# Shaping a nanobody against a tetratricopeptide repeat protein

The target is a tetratricopeptide repeat-containing protein from Actinomycetes: MLTPEFKSGTSSDEGRTLLPSLAAQLTGDPDTARDGFERVFKARKGTHSGDVADVLLGNLLIQSGDPAAALEPLSYTRGRCDGTFAGYAAHLEWHVLIGQDEKERASKVLQ

The starting binder is a 118-residue nanobody, numbered sequentially: QVQLVESGGGLVQAGGSLRLSCAASRSTDIPTNMGWYRQAPGKQRELVADIKSSGRTIYADSVKGRFTIARDNAKNTAYLQMNSLKPEDTAVYYCNAFFPDYDYSDLWGQGTQVTVSS

Modelled complex:
Amino acid sequence: MLTPEFKSGTSSDEGRTLLPSLAAQLTGDPDTARDGFERVFKARKGTHSGDVADVLLGNLLIQSGDPAAALEPLSYTRGRCDGTFAGYAAHLEWHVLIGQDEKERASKVLQ
Amino acid sequence: QVQLVESGGGLVQAGGSLRLSCAASRSTDIPTNMGWYRQAPGKQRELVADIKSSGRTIYADSVKGRFTIARDNAKNTAYLQMNSLKPEDTAVYYCNAFFPDYDYSDLWGQGTQVTVSS
């Protein structure tokens, strides 16, 4: 069975890979930014750079008024037991769930 | 236990078409996404296409205009229509789906070989 688990380290390539998507976000093109973050996340699942893209995607969706859509990327990153961003993703996910009046789900995310 | 069952691979001439399918067995939950990745020998696995339960799609640049992904949420099944196939599309194609329940499940299929001959 092929496992999706990958090991990666931080590199300067991470910033260069995400730069077009960040630029799109900063210049007011959130649809292009969303597409770019999703592409990096999907291409690098299970790695540090994938987690960075995933958190950036979650933040973008919250800021652009689609917080329900952020639950998918945030729950994926929270679920990675060895991920650097798991706690941060859980915090964002909690905020989304509280905003949706999902108090039981929100409390479980932080546990 | 949820499993992804893949089918539809095989050998095809360049310019031909194949249709891959991937069904999530034994699940009443709808995955947030279903998608396809591919890996050729000696290369890293790469995204091919992904589709959300909402219908939003993502394609690799190398397949845009040639491949179409679709899903049937009632059957928890995704389909990848691959047209105008090229030898560089030769790879093992893996289905992927994420189920965001409290038990967290990021599932992968066993892979199906697609071989495009010149």

The site is mostly helical and rich in charge, including target Glu38, Arg39, Lys42, Lys45, Glu72 and Tyr76. All structures and outcomes here come from computation, with nothing measured experimentally. Each variant is built on and compared with the incumbent, the best design so far.

## Variant 1

Binder Arg56 pairs with target Glu38 but lies against Arg34; binder Pro100 grazes target Ser75. Is the effect on affinity of arginine 56 to tyrosine plus proline 100 to tyrosine predicted to be positive, negative or null?

Prediction: Positive. Both replacements carry forward.

Tyr56 rests against target Arg34 and Glu38. Tyr100 meets target Leu71 and Ser75 and hydrogen-bonds to Glu93. Added packing and relieved repulsion may both contribute.

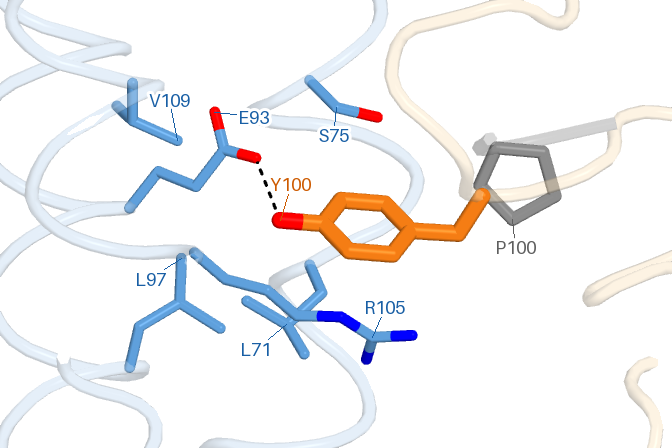
Proline 100 to tyrosine near target Leu71, Ser75 and Glu93, with the old side chain gray, the new orange and target residues blue. Throughout, dashed lines are the polar contacts of just the one model drawn; the text follows the consensus of the predictions, so the two can differ.

## Variant 2

Binder Asn33 brushes target Lys42 and Glu72, Ile58 contacts target Glu38 and Arg39, and Phe98 meets target Glu72 and Tyr76. Would asparagine 33 to serine, isoleucine 58 to leucine and phenylalanine 98 to tyrosine be expected to raise or lower binding?

Prediction: Raise it greatly, most likely. All three carry forward.

Ser33 hydrogen-bonds to target Lys42 and Glu72, and Tyr98 to target Ser75 and the Tyr76 backbone. Leu58 additionally reaches target Asp35. Well-placed hydroxyls plausibly help, though no replacement is isolated.

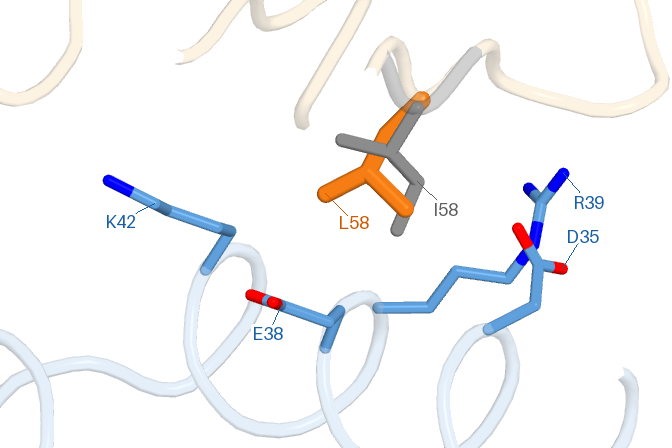
Isoleucine 58 to leucine near target Asp35, Glu38 and Arg39.

## Variant 3

Binder Tyr56 contacts target Arg34 and Glu38; Tyr100 contacts target Leu71, Ser75 and Glu93. In the model, does tyrosine 56 to arginine plus tyrosine 100 to aspartate raise, lower or preserve binding?

Prediction: Lowers it.

Arg56 forms salt bridges with target Asp35 and Glu38, and Asp100 with target Arg105. These apparently cannot offset lost aromatic packing and repulsion from target Arg34.

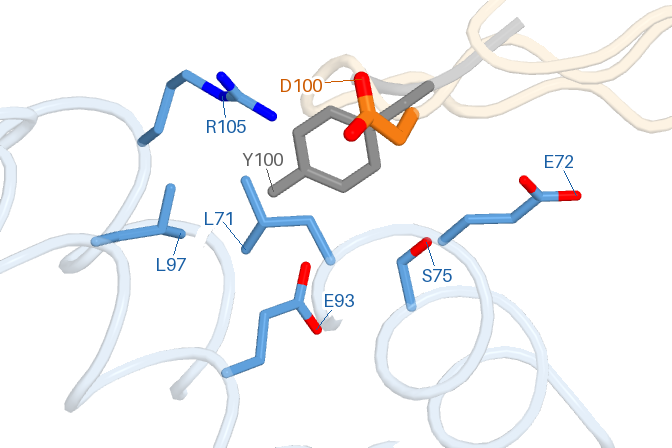
Tyrosine 100 to aspartate near target Glu93 and Arg105.

## Variant 4

Binder Ser33 hydrogen-bonds to target Lys42 and Glu72; Tyr104 lies against target Tyr76 and Gly79. How do serine 33 to glycine and tyrosine 104 to alanine affect predicted binding strength?

Prediction: It decreases sharply.

Neither new residue holds a contact, the binder shifts, and its Asn96 loses a hydrogen bond to target Lys45. The removed side chains may have helped position the binder.

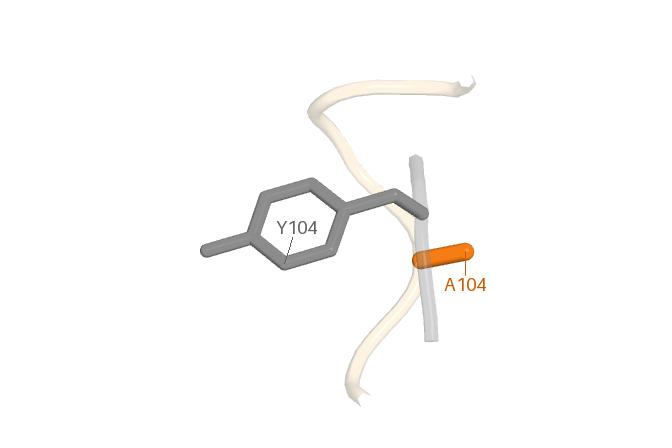
Tyrosine 104 to alanine, with the old binder overlaid on the new pose.

## Variant 5

Binder Thr32 and Ser33 hydrogen-bond to target Glu72, Ser33 also to target Lys42; Tyr56 contacts target Arg34 and Glu38. Is the computed effect on affinity of threonine 32 to tyrosine, serine 33 to aspartate and tyrosine 56 to arginine positive, negative or null?

Prediction: Negative.

Tyr32 rests on target Glu72. Asp33 pairs with target Lys42 but sits beside Glu72, while Arg56 pairs with target Asp35 and Glu38 but adjoins Arg34. Repulsion may outweigh these attractions.

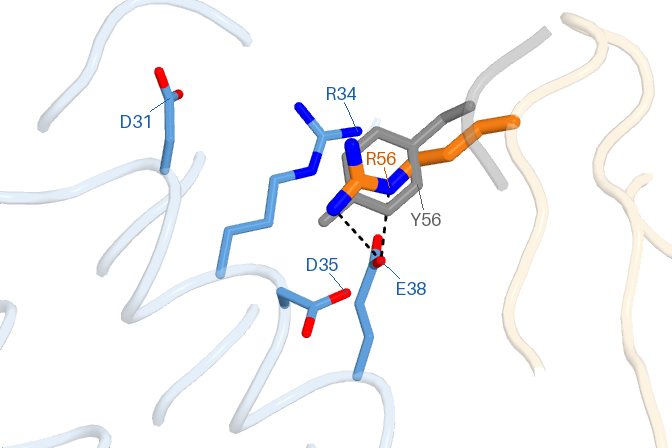
Tyrosine 56 to arginine near target Arg34, Asp35 and Glu38.

## Variant 6

Binder Ser33 links target Lys42 and Glu72, Leu58 contacts target Asp35, Glu38 and Arg39, and Asn96 hydrogen-bonds to target Lys45. Would serine 33 to alanine, leucine 58 to glutamate and asparagine 96 to glutamine be expected to raise or lower binding?

Prediction: Lower it greatly, most likely.

No reliable pose emerges, so contacts cannot explain this. Losing the hydroxyl and placing an acid near target acids are possible causes.

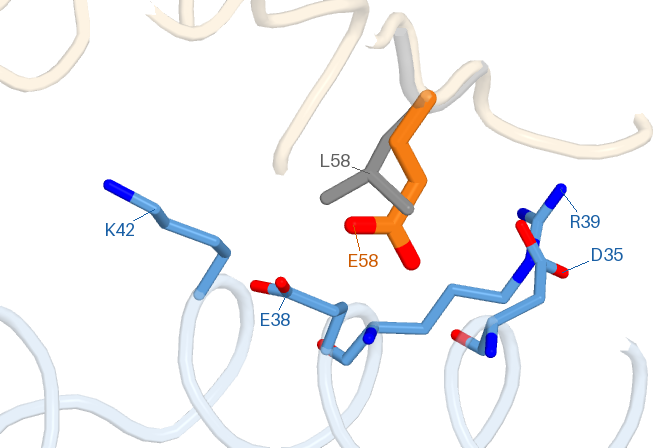
Leucine 58 to glutamate, overlaid on the earlier pose, near target Asp35 and Glu38.

## Variant 7

Binder Ser33 and Leu58 retain those contacts in the incumbent; Leu107 has no stable partner. In the model, do serine 33 to lysine, leucine 58 to asparagine and leucine 107 to threonine raise, lower or preserve binding?

Prediction: They lower it substantially.

The binder cannot be placed with confidence. Lysine might crowd and repel target Lys42.

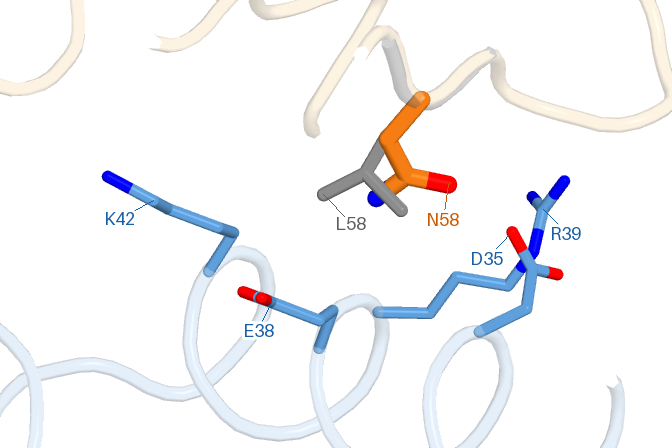
Leucine 58 to asparagine, overlaid on the earlier pose, near target Glu38 and Arg39.

## Variant 8

Binder Leu58 touches target Asp35, Glu38 and Arg39, Asn96 bonds to target Lys45, and Ser105 lacks a lasting contact. How do leucine 58 to phenylalanine, asparagine 96 to arginine and serine 105 to glycine affect modelled binding strength?

Prediction: It decreases greatly.

The complex is too uncertain to interpret, though arginine could repel target Lys45.

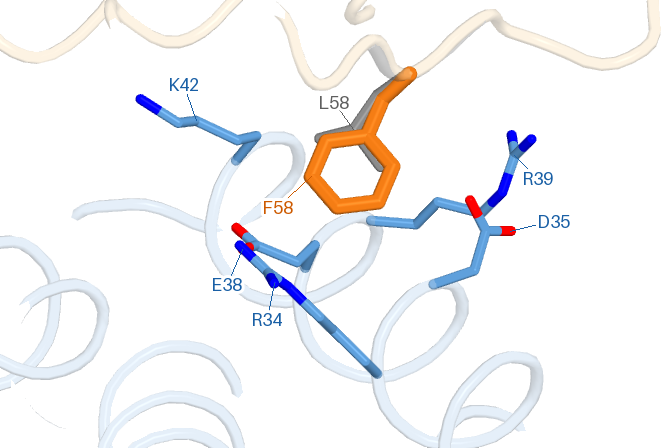
Leucine 58 to phenylalanine, overlaid on the earlier pose, near target Asp35, Glu38 and Arg39.

## Variant 9

Binder Ser33 bonds to target Lys42 and Glu72, and the Tyr59 backbone to target Arg39. Is the predicted effect on affinity of serine 33 to glutamine plus tyrosine 59 to leucine positive, negative or null?

Prediction: Strongly negative.

There are no dependable contacts to inspect. Glutamine may be too long for serine's niche.

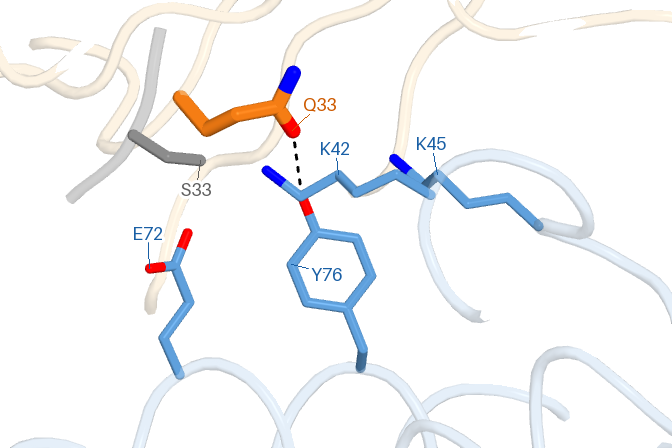
Serine 33 to glutamine near target Lys42 and Glu72.

## Variant 10

Binder Tyr100 contacts target Leu71, Ser75 and Glu93; Tyr104 contacts target Tyr76 and Gly79. Would tyrosine 100 to methionine plus tyrosine 104 to arginine be expected to raise or lower binding?

Prediction: Neither; it likely stays about the same. The incumbent remains.

Met100 packs against target Leu71 and Glu72. Arg104 touches target Ser75 and hydrogen-bonds to the Gly79 backbone, though close to Arg78. Gains and losses in CDR3 seem to balance.

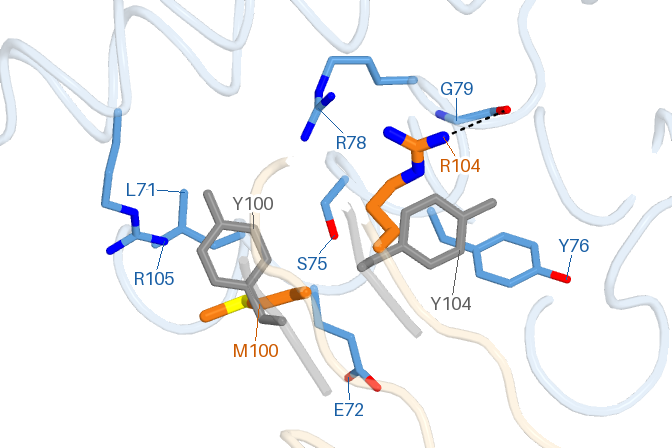
Tyrosine 100 to methionine and tyrosine 104 to arginine near target Leu71, Ser75 and Gly79.

## Variant 11

Binder Thr32 bonds to target Glu72, Asp106 pairs with target Lys45 and touches Tyr76, and binder Leu107 has no regular contact. In the model, do threonine 32 to histidine, aspartate 106 to glycine and leucine 107 to lysine raise, lower or preserve binding?

Prediction: They lower it sharply.

No trustworthy arrangement appears. Removing the salt bridge to target Lys45 is one plausible cause.

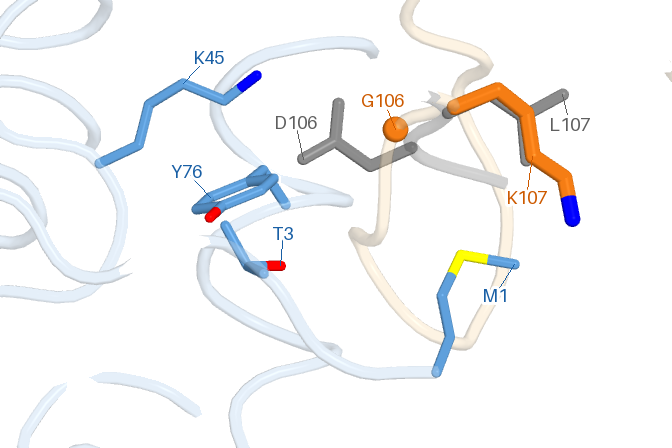
Aspartate 106 to glycine and leucine 107 to lysine, overlaid on the earlier pose, near target Lys45 and Tyr76.

## Variant 12

Binder Tyr56 rests on target Arg34 and Glu38; Asn96 bonds to target Lys45. How do tyrosine 56 to arginine and asparagine 96 to lysine affect computed binding strength?

Prediction: It decreases greatly.

Placement is uncertain, but both new positive charges could face repulsion, from target Arg34 and Lys45 respectively.

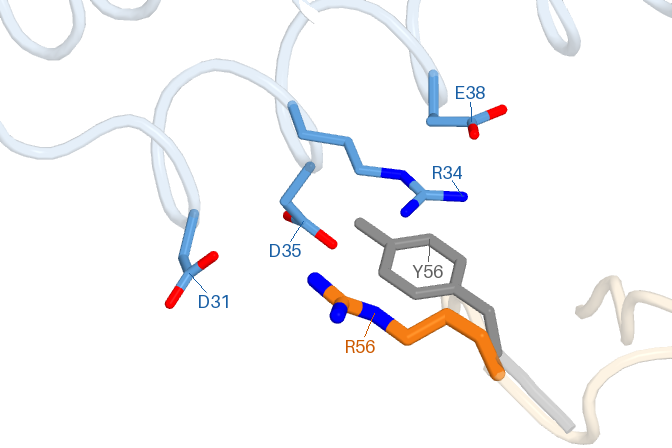
Tyrosine 56 to arginine, overlaid on the earlier pose, near target Arg34 and Glu38.

## Variant 13

Binder Thr32 hydrogen-bonds to target Glu72, and Asn96 to target Lys45. Is the modelled effect on affinity of threonine 32 to alanine plus asparagine 96 to aspartate positive, negative or null?

Prediction: Positive. Both replacements carry forward.

Ala32 sits against target Glu72, and Asp96 forms a salt bridge with target Lys45. Adding complementary charge without bulk probably helps, although alanine's share is unknown.

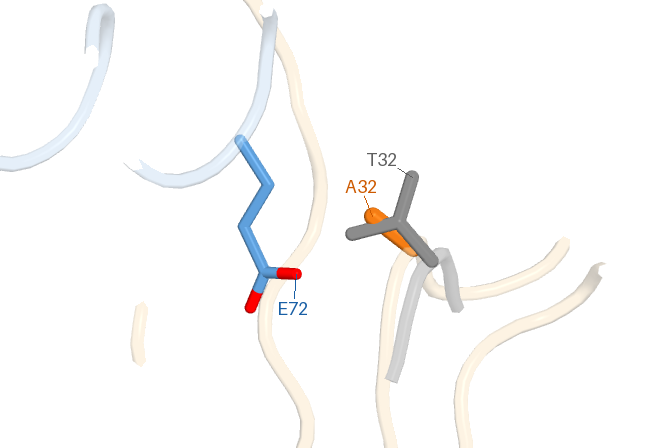
Threonine 32 to alanine beside target Glu72.

## Variant 14

Binder Asp50 forms a salt bridge with target Lys42; Tyr104 touches target Tyr76. Would aspartate 50 to arginine plus tyrosine 104 to phenylalanine be expected to raise or lower binding?

Prediction: Lower it substantially, most likely.

Without a credible pose the cause is uncertain, but charge reversal beside target Lys42 seems likelier than the missing hydroxyl.

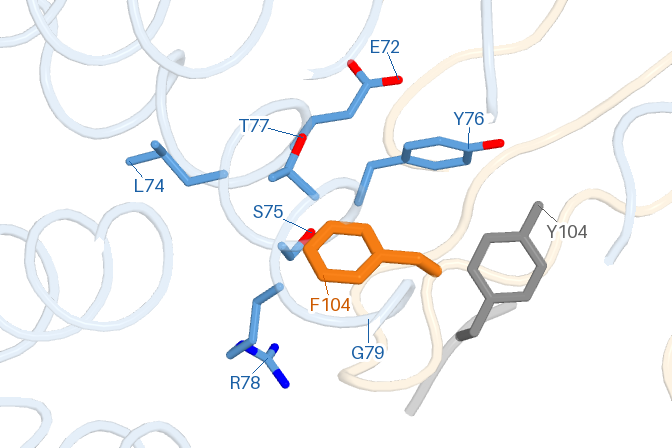
Tyrosine 104 to phenylalanine, overlaid on the earlier pose, near target Tyr76 and Gly79.

## Variant 15

Binder Asp50 pairs with target Lys42; Asp106 pairs with target Lys45 and touches Tyr76. In the model, does aspartate 50 to serine plus aspartate 106 to valine raise, lower or preserve binding?

Prediction: Lowers it greatly.

No convincing complex forms, perhaps because each target lysine loses an acidic partner.

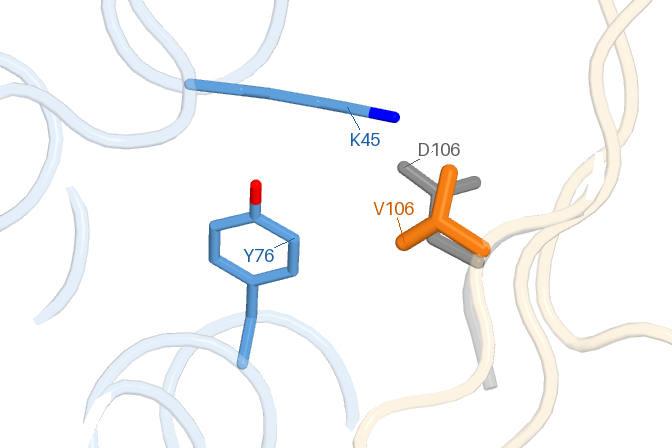
Aspartate 106 to valine, overlaid on the earlier pose, near target Lys45 and Tyr76.

## Variant 16

Binder Tyr59 hydrogen-bonds through its backbone to target Arg39; binder Ser105 has no consistent partner. How do tyrosine 59 to glutamine and serine 105 to glutamate affect predicted binding strength?

Prediction: It is essentially unaffected. The incumbent remains.

Gln59 keeps the backbone bond, Glu105 stays unengaged, and binder Tyr104 trades target Tyr76 for Arg78. Neither replaced side chain appears important here.

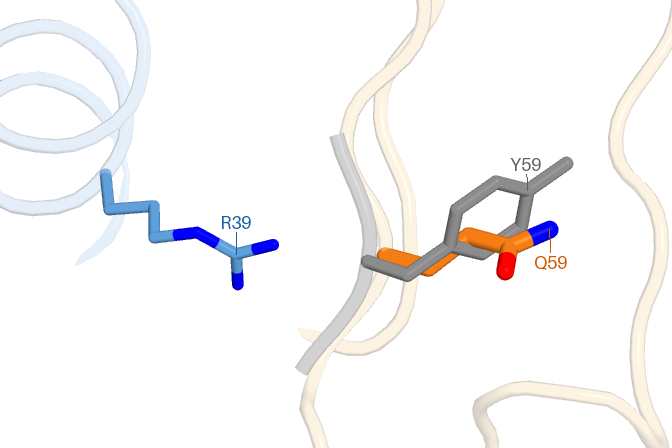
Tyrosine 59 to glutamine beside target Arg39.

## What this target wants

The best design combines variants 1, 2 and 13. It is predicted to bind far better than the start, with moderate confidence in its modelled interface.

Its sequence is: QVQLVESGGGLVQAGGSLRLSCAASRSTDIPASMGWYRQAPGKQRELVADIKSSGYTLYADSVKGRFTIARDNAKNTAYLQMNSLKPEDTAVYYCDAYFYDYDYSDLWGQGTQVTVSS

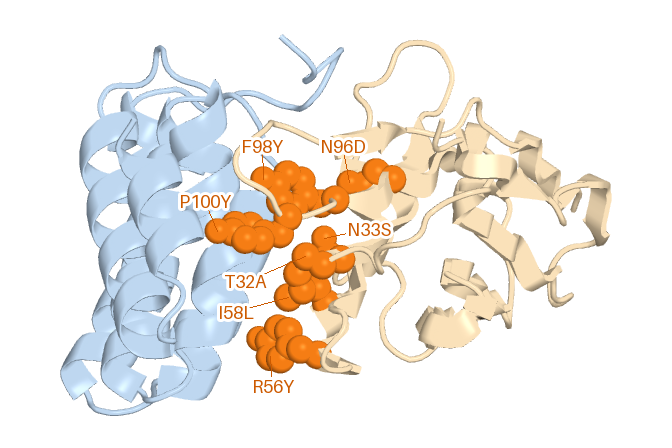
The final complex, target pale blue and binder pale orange, with side chains that differ from the start as orange spheres.

The predictions favor acids facing the target's lysines: binder Asp50 at target Lys42, and binder Asp96 and Asp106 at target Lys45. In CDR1 they favor a small hydroxyl at position 33, linking target Lys42 and Glu72. Every variant that replaces this serine fares worse, although always alongside other replacements.

They also favor uncharged packing residues where the surface mixes charges, namely Tyr56 and Leu58 in CDR2. In CDR3, Tyr98 and Tyr100 combine packing with hydrogen bonds around target Ser75, Tyr76 and Glu93. Binder positions 59 and 105 show some latitude, as do 100 and 104 when long side chains maintain contact.

The predictions argue against removing the acids at binder positions 50 and 106, enlarging or stripping Ser33, and placing positive charge at 50, 56 or 96. On this surface, a new salt bridge looks most useful when it brings no like-charged target residue close.